# Reshaping a nanobody's interface with a Sen15 domain protein

The target is a tRNA-splicing endonuclease subunit Sen15 domain-containing protein from Agaricomycotina.

Target sequence: MDANVHPAFDAVKPLLTKYPATAASLYQTYNDILHAQQWTDLEIIDVPQSGRGVIRGVKPKEELPKLVVPCDLNESLSLGWLSAVFDSISPTPVEVYLGIVSSDSSIVYYRLSKGIVKPPM

Starting nanobody, numbered sequentially: DVQLVESGGGLVQAGGSLRLSCAASGFTFSIALMYWGRQAPGKGREWVSGIIILIDLTAYASSVKGRFTISRDNAKNTLYLQMNNLKPEDTALYYCAKQADGFSDSVYWGQGTQVTVSS

The two are predicted to dock like this:
Amino acid sequence: MDANVHPAFDAVKPLLTKYPATAASLYQTYNDILHAQQWTDLEIIDVPQSGRGVIRGVKPKEELPKLVVPCDLNESLSLGWLSAVFDSISPTPVEVYLGIVSSDSSIVYYRLSKGIVKPPM
Amino acid sequence: DVQLVESGGGLVQAGGSLRLSCAASGFTFSIALMYWGRQAPGKGREWVSGIIILIDLTAYASSVKGRFTISRDNAKNTLYLQMNNLKPEDTALYYCAKQADGFSDSVYWGQGTQVTVSS
């Protein structure tokens, strides 16, 4: 309920109608980022080339904004799809988080560049 | 609890091939971000290869590109590393790893399987 009164929801709502195929993943990721993860300064970016909204915000205890790309586990995702997501955001980001929403509404997040971000060794 | 158990290591002559396996449990394998790493005697751990399983996105260290192939079998919750044209410098303890879920940089590592390449 509180997510629906947050200022960023005004930007989320029209994208739920505009992109029905990714509406559930956007809404569920937005709620998780806002309420569970406690990110601040949320903005929603319309990314028509990828048929979805993308969430920009500030992680707790950090200063610089990060991007979260919502997607559904059942989508047909590919290398080409990922490259297009990076290229469709201006300026082209160095990295994003991919938010993968499963059928039970759980979300797994992975940090990506235009390849795999190497783990700390 | 995340568990990663590597197998398939052994002694092989230079130019030979091995396939490593990593049996995984305690997480949803089909969407995981997983890695292979290795540690040669007297050296630090080196990243070898990685995969985002959901989208089959792979990457390789330059030292193994073209020789090693990361893959998986989602039905068996198993990650693989096919190693071809092995060289003595590939001798190392090879580890399977899983990126922690969420926004953490934490990584779960297995115990490793030894690969020894003789000349």
């Amino acid at each position: 309920m509180d997510a629906n009164v947050h200022p960023a929801f005004d930007a989320v709502k029209p994208l739920l109608t505009k992109y029905p195929a990714t509406a559930a993943s956007l809404y569920q990721t937005y709620n998780d980022i806002l309420h569970a993860q406690q990110w601040t300064d949320l903005e929603i970016i319309d990314v028509p080339q990828s048929g979805r909204g993308v969430i920009r915000g500030v992680k707790p205890k950090e200063e610089l904004p990060k991007l979260v790309v919502p997607c559904d586990l059942n989508e047909s995702l590919s290398l080409g799809w990922l490259s297009a997501v990076f290229d469709s955001i201006s300026p082209t980001p160095v990295e994003v988080y991919l938010g993968i929403v499963s059928s039970d509404s759980s979300i797994v997040y992975y940090r990506l560049s235009k390849g795999i971000v190497k783990p700390p060794m | 609890d995340v568990q990663l158990v590597e197998s398939g290591g052994g002694l092989v002559q230079a130019g030979g091939s091995l396939r490593l396996s990593c049996a995984a449990s305690g997480f949803t394998f089909s969407i995981a971000l997983m890695y292979w790493g290795r540690q040669a005697p007297g050296k630090g751990r080196e990243w070898v290869s990685g995969i985002i399983i959901l989208i089959d996105l792979t990457a390789y260290a330059s030292s193994v590109k073209g020789r090693f192939t990361i893959s998986r079998d989602n039905a068996k919750n198993t990650l693989y590393l096919q190693m071809n044209n092995l060289k003595p410098e590939d001798t190392a303890l090879y580890y399977c790893a899983k990126q922690a879920d969420g926004f953490s940089d934490s990584v779960y590592w297995g115990q490793g399987t030894q690969v020894t390449v003789s000349s």

Every structure and outcome here is computed by a model, with nothing measured at the bench.

## CDR3 and the target's aromatic patch

Trial 1 makes the swaps Leu54Met and Phe103Ala, and predicted binding worsens. In CDR2, Leu54 lies against target Leu73, Leu77 and Ile100, while Phe103 in CDR3 nestles among target Ile33, Gln37, Trp39, Lys59, Tyr97 and Tyr109. Alanine probably leaves that aromatic patch unfilled, but the variant has no reliable pose to confirm it. The starting design remains the template, the best so far and the basis for the next trial.

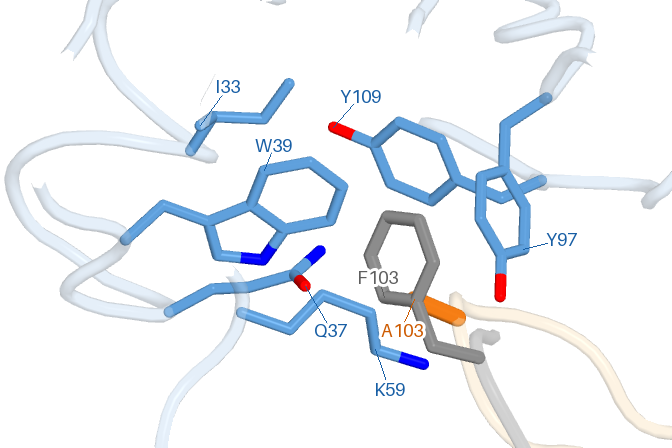
Phe103Ala, with the old side chain gray, the new one orange and target residues, including Trp39, Tyr97 and Tyr109, blue. The close-ups each come from a single predicted structure, whose polar contacts are dashed; the text goes by what most predictions agree on, which may be fewer bonds.

With Gln99Gly and Phe103Leu in trial 2, predicted affinity is greatly improved. Glycine gives up the contact with target Tyr110, while leucine keeps most of the patch and forms a backbone hydrogen bond to target Lys59. The nanobody shifts, bringing its Tyr35 against target Val117 and Lys118 and its Ile52 against target Tyr110, at the cost of some packing elsewhere. This reseating may explain the gain. Both swaps enter the template.

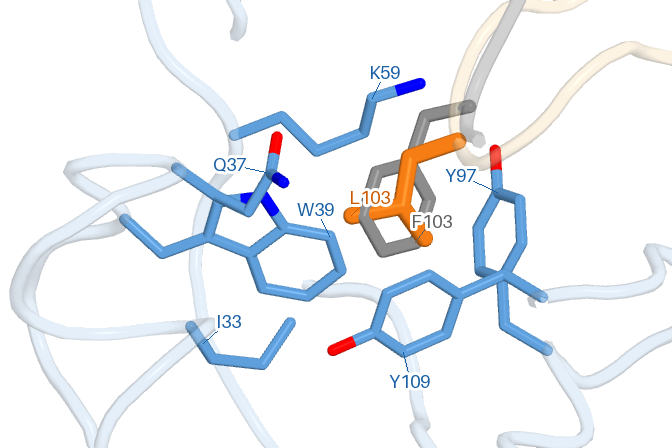
Phe103Leu beside target Gln37, Trp39, Tyr97 and Tyr109.

Trial 3, combining Ala59Trp, Leu103Ile and Asp105Tyr, should come out far behind the template. Ala59 in CDR2 sits against target Leu79, Ile116 and Val117, where tryptophan may not fit. Tyrosine cannot keep Asp105's salt bridges to target Lys59 and Arg111, and isoleucine presents a different shape to the aromatic patch. The variant cannot be placed confidently, and any of these could be responsible.

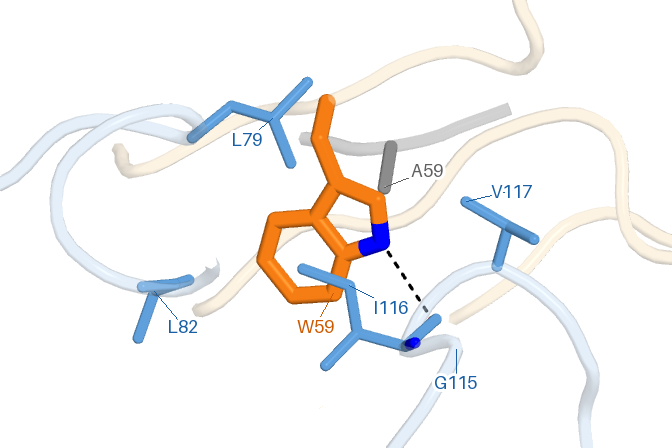
Ala59Trp beside target Leu79, Ile116 and Val117.

## CDR1 and the neighboring loops

Ile31Thr and Leu33Asp, applied in trial 4, yield a much looser binder in the model. Both CDR1 positions meet target Tyr110, Ile31 through a backbone hydrogen bond and Leu33 through packing. No dependable pose emerges, though burying a charge against that ring is a plausible cost.

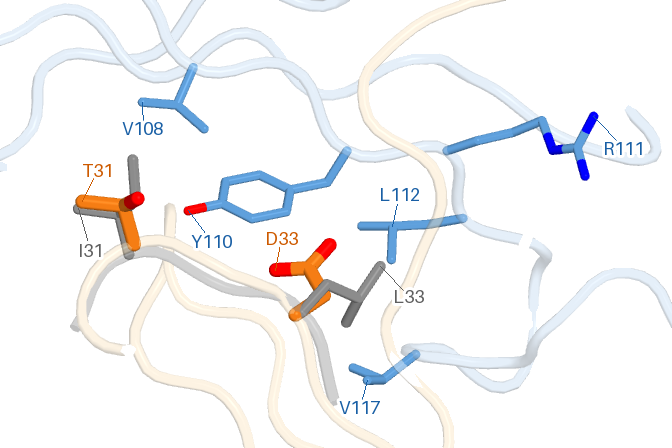
Leu33Asp and Ile31Thr, laid onto the template's pose, near target Val108, Tyr110 and Leu112.

Trial 5 concerns Ile31Phe and Leu54Ile, and computed binding worsens. Phe31 keeps the backbone bond, but its ring adds no contact. Ile54 holds target Leu73 and loses target Ile100, perhaps because branching nearer the backbone changes its reach. Binder Leu57 also leaves target Leu79.

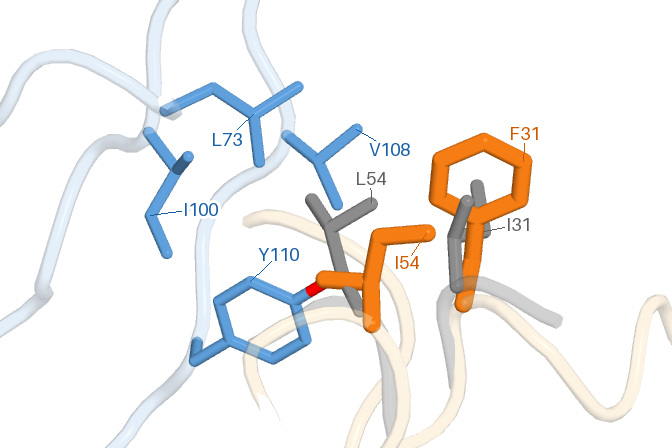
Leu54Ile and Ile31Phe with target Leu73, Ile100, Val108 and Tyr110.

For Met34Asp, Tyr35Gln and Asp105Trp in trial 6, expected affinity is severely compromised. The model settles on no pose. The swaps remove Asp105's charge and the Tyr35 ring that rests on target Val117, Lys118 and Pro119. Met34 has no lasting target contact, but this position usually faces a nanobody's core, where aspartate could disturb the fold.

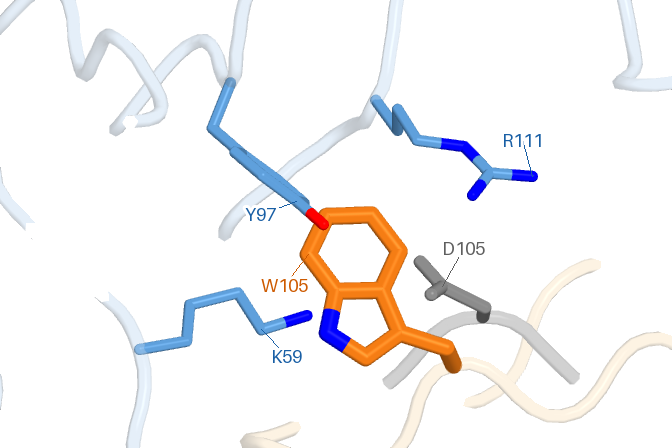
Asp105Trp, laid onto the template's pose, near target Lys59, Tyr97 and Arg111.

If Tyr35Gln, Thr58Tyr and Leu103Glu are combined, as in trial 7, the design should fall behind the template. The pose moves, Gln35 merely grazes target Ile116, and Tyr58 brushes target Leu79 as lightly as threonine does. Glu103 leaves the aromatic patch, consistent with a preference for nonpolar side chains there. New backbone bonds to target Arg111 apparently do not compensate.

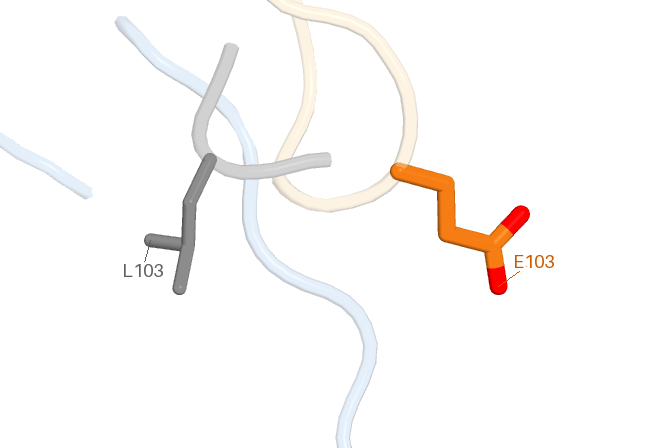
Leu103Glu, with the template laid onto the variant's pose.

## Around target Arg111

Gly99Gln and Val107Thr, applied to CDR3 in trial 8, yield a tighter predicted binder. The restored Gln99 lies along target Arg111 and hydrogen bonds to its backbone, where glycine makes no stable contact. Thr107 only skims target Arg111 and Pro120, whereas valine packs against that proline. Glutamine offers the more visible explanation, but the effects are not separated. Both swaps join the template.

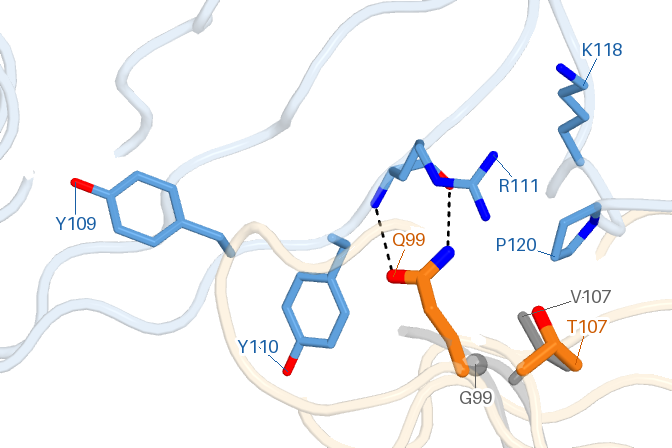
Val107Thr and Gly99Gln near target Tyr110, Arg111 and Pro120.

Trial 9 brings Gly50Met, Ile52Met and Gln99Tyr, and modelled binding worsens sharply. In CDR2, Met50 hardly reaches target Ile116, and Met52 retains the contacts with target Tyr110 and Leu112. Tyr99 leans on target Arg111 and Pro120 but lacks glutamine's hydrogen bond, and framework Arg45 loses target Met121. Those losses and the added bulk may all contribute.

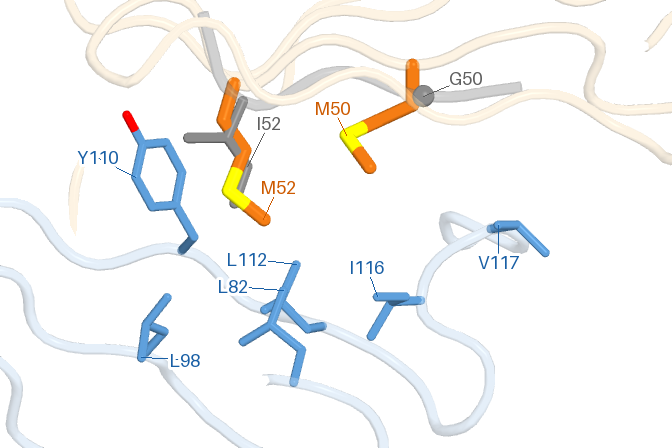
Ile52Met and Gly50Met near target Tyr110, Leu112, Ile116 and Val117.

With Ala32Tyr and Asp105Gln in trial 10, computed affinity is heavily compromised. Asp105 forms salt bridges with target Lys59 and Arg111 and a hydrogen bond with target Tyr97, and neutral glutamine cannot keep the bridges. Ala32 only brushes target Tyr110, yet a large ring might crowd CDR1. Without a trustworthy pose, both explanations stay tentative.

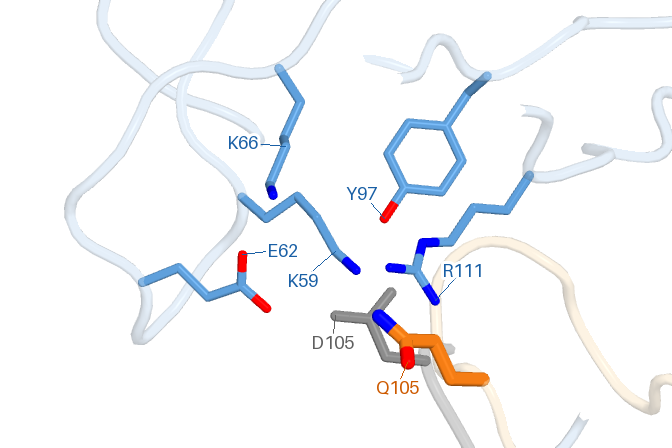
Asp105Gln among target Lys59, Glu62, Tyr97 and Arg111.

Trial 11, with Ile31Arg, Leu103Phe and Asp105Pro, should come out ahead of the template. Arg31 adds packing against target Val108, and Phe103 reaches target Ile33 again. Pro105 surrenders the salt bridges but keeps a backbone bond to target Arg111. Proline may compensate by stiffening the loop and removing a negative charge near target Glu62 and Glu95. All three swaps are carried forward together.

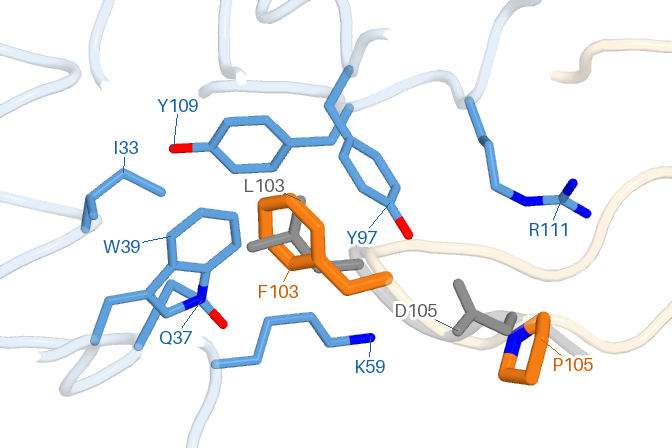
Leu103Phe and Asp105Pro with target Ile33, Trp39, Tyr97, Tyr109 and Arg111.

Pro105Asp and Ser106Asp, applied in trial 12, yield a binder predicted to be roughly equivalent to the template, which is kept. Asp105 regains its salt bridges but again sits near target Glu62, so attraction and repulsion may partly cancel. Asp106 finds no steady partner on the target.

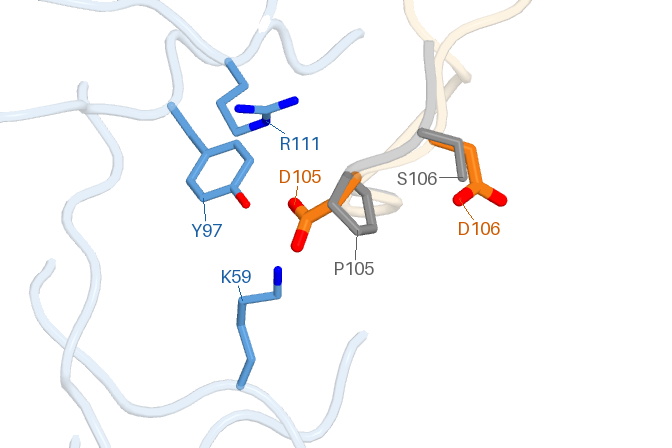
Pro105Asp and Ser106Asp near target Lys59, Tyr97 and Arg111.

Trial 13 pairs Gln99Gly with Pro105Asp, and predicted binding worsens. Asp105 forms a salt bridge with target Arg111, but Gly99 loses both packing and hydrogen bonding to that residue. Comparison with trial 12 suggests that glutamine helps this template, although trial 2 shows that glycine can serve in another setting.

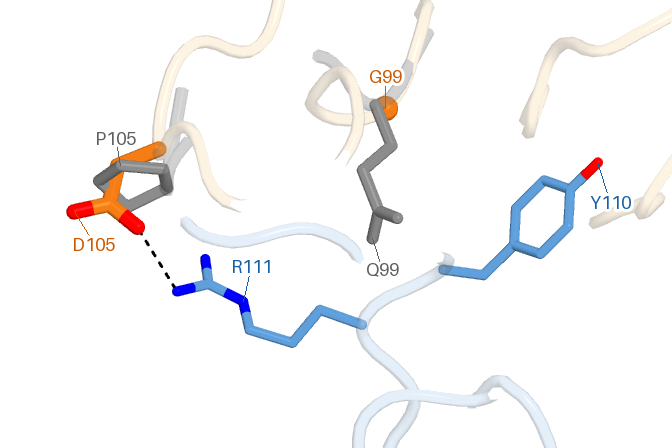
Pro105Asp and Gln99Gly beside target Tyr110 and Arg111.

## Along the target's Tyr110 strand

For Arg31Phe and Ile52Leu in trial 14, modelled affinity is greatly compromised. Phe31 keeps the backbone bond but loses target Val108. Leu52 keeps target Tyr110 but loses target Leu112, and framework Trp47 parts from target Ile116. This surface seems to require a particular shape as well as hydrophobicity.

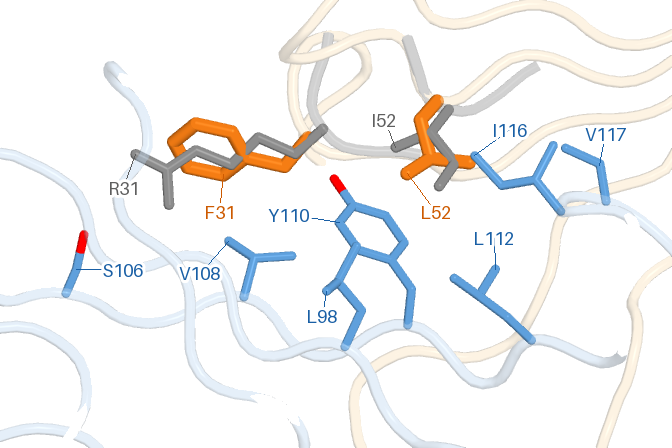
Ile52Leu and Arg31Phe near target Val108, Tyr110, Leu112 and Ile116.

If Arg31Trp, Thr58Met and Ser104Tyr are made together, as in trial 15, the design should trail the template. Trp31 preserves arginine's contacts, Met58 stays marginal, and Tyr104 gains target Lys59. Other contacts appear too, but Gln99's packing and Pro105's backbone bond to target Arg111 disappear, and binder Ile55 leaves target Leu77. The losses may outweigh the gains.

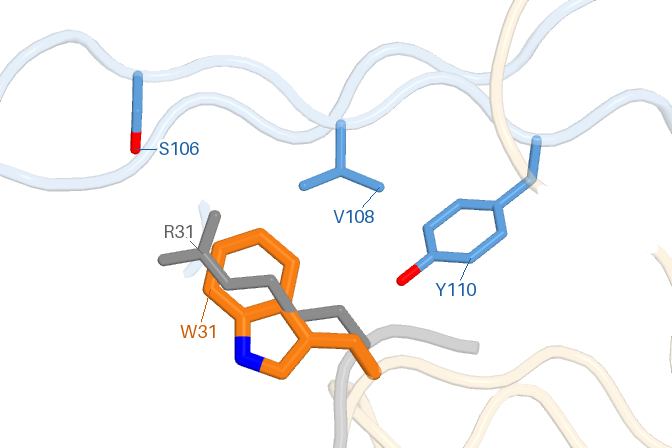
Arg31Trp beside target Ser106, Val108 and Tyr110.

Arg31Thr and Ser104Asp, applied in trial 16, yield about the same predicted binding, and the template stays. Thr31 keeps the contacts with target Val108 and Tyr110, suggesting that arginine's charge is dispensable. Asp104 loses only a glancing contact with target Arg111.

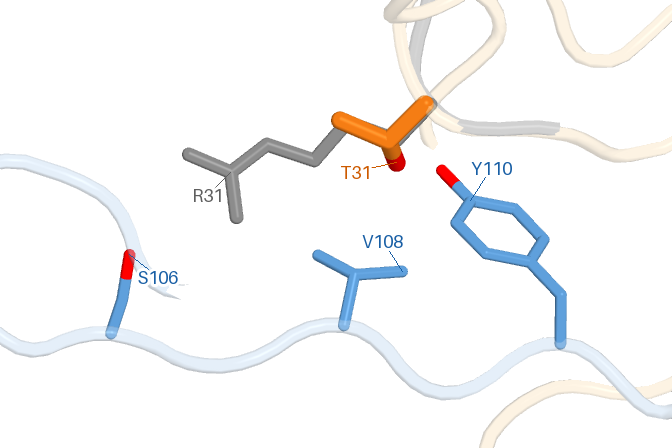
Arg31Thr beside target Ser106, Val108 and Tyr110.

Trial 17 makes Leu33Asp and Phe103Leu, and expected binding worsens greatly. In the template, Leu33 rests on target Tyr110 and Phe103 fills the aromatic patch, but the variant has no convincing pose. Leu103 is tolerated in earlier templates, while both designs with Asp33 fare badly, so the aspartate is the likelier cause.

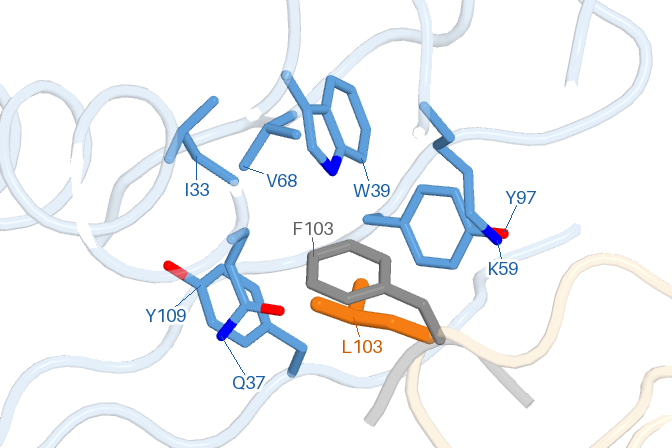
Phe103Leu among target Ile33, Trp39, Tyr97 and Tyr109.

## The whole interface

The best design overall comes from trial 11. It differs from the start by Ile31Arg, Asp105Pro and Val107Thr, and is predicted to bind far better, with a confidently modelled interface.

Final sequence: DVQLVESGGGLVQAGGSLRLSCAASGFTFSRALMYWGRQAPGKGREWVSGIIILIDLTAYASSVKGRFTISRDNAKNTLYLQMNNLKPEDTALYYCAKQADGFSPSTYWGQGTQVTVSS

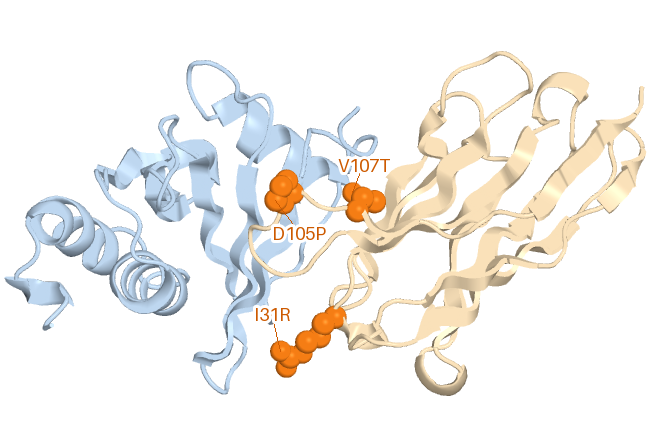
The final complex, with the target pale blue, the binder pale orange and the side chains that differ from the start as orange spheres.

The predictions favor a largely nonpolar binding surface. In CDR3, they favor phenylalanine or leucine at 103 against target Trp39, Tyr97 and Tyr109, with Gln99 and the backbone of 105 holding target Arg111. Proline and aspartate both serve at 105, so salt bridges there appear optional.

Around target Tyr110, they favor binder Leu33 and Ile52, plus a residue at 31, such as arginine or threonine, that keeps the backbone bond and reaches target Val108. Binder Leu54, Ile55 and Leu57 cover target Leu73, Leu77 and Leu79, while the rings of binder Tyr35 and Trp47 hold the target's C-terminal loop.

Because swaps always come in groups, the warnings are inferences. The predictions disfavor designs with acidic residues at binder positions 33, 34 or 103, alanine at 103, glutamine at 35, aromatics at 31 or 105, or added bulk at 32, 50 or 59. They tolerate aspartate at 104 and 106, where it makes no steady contact with the target.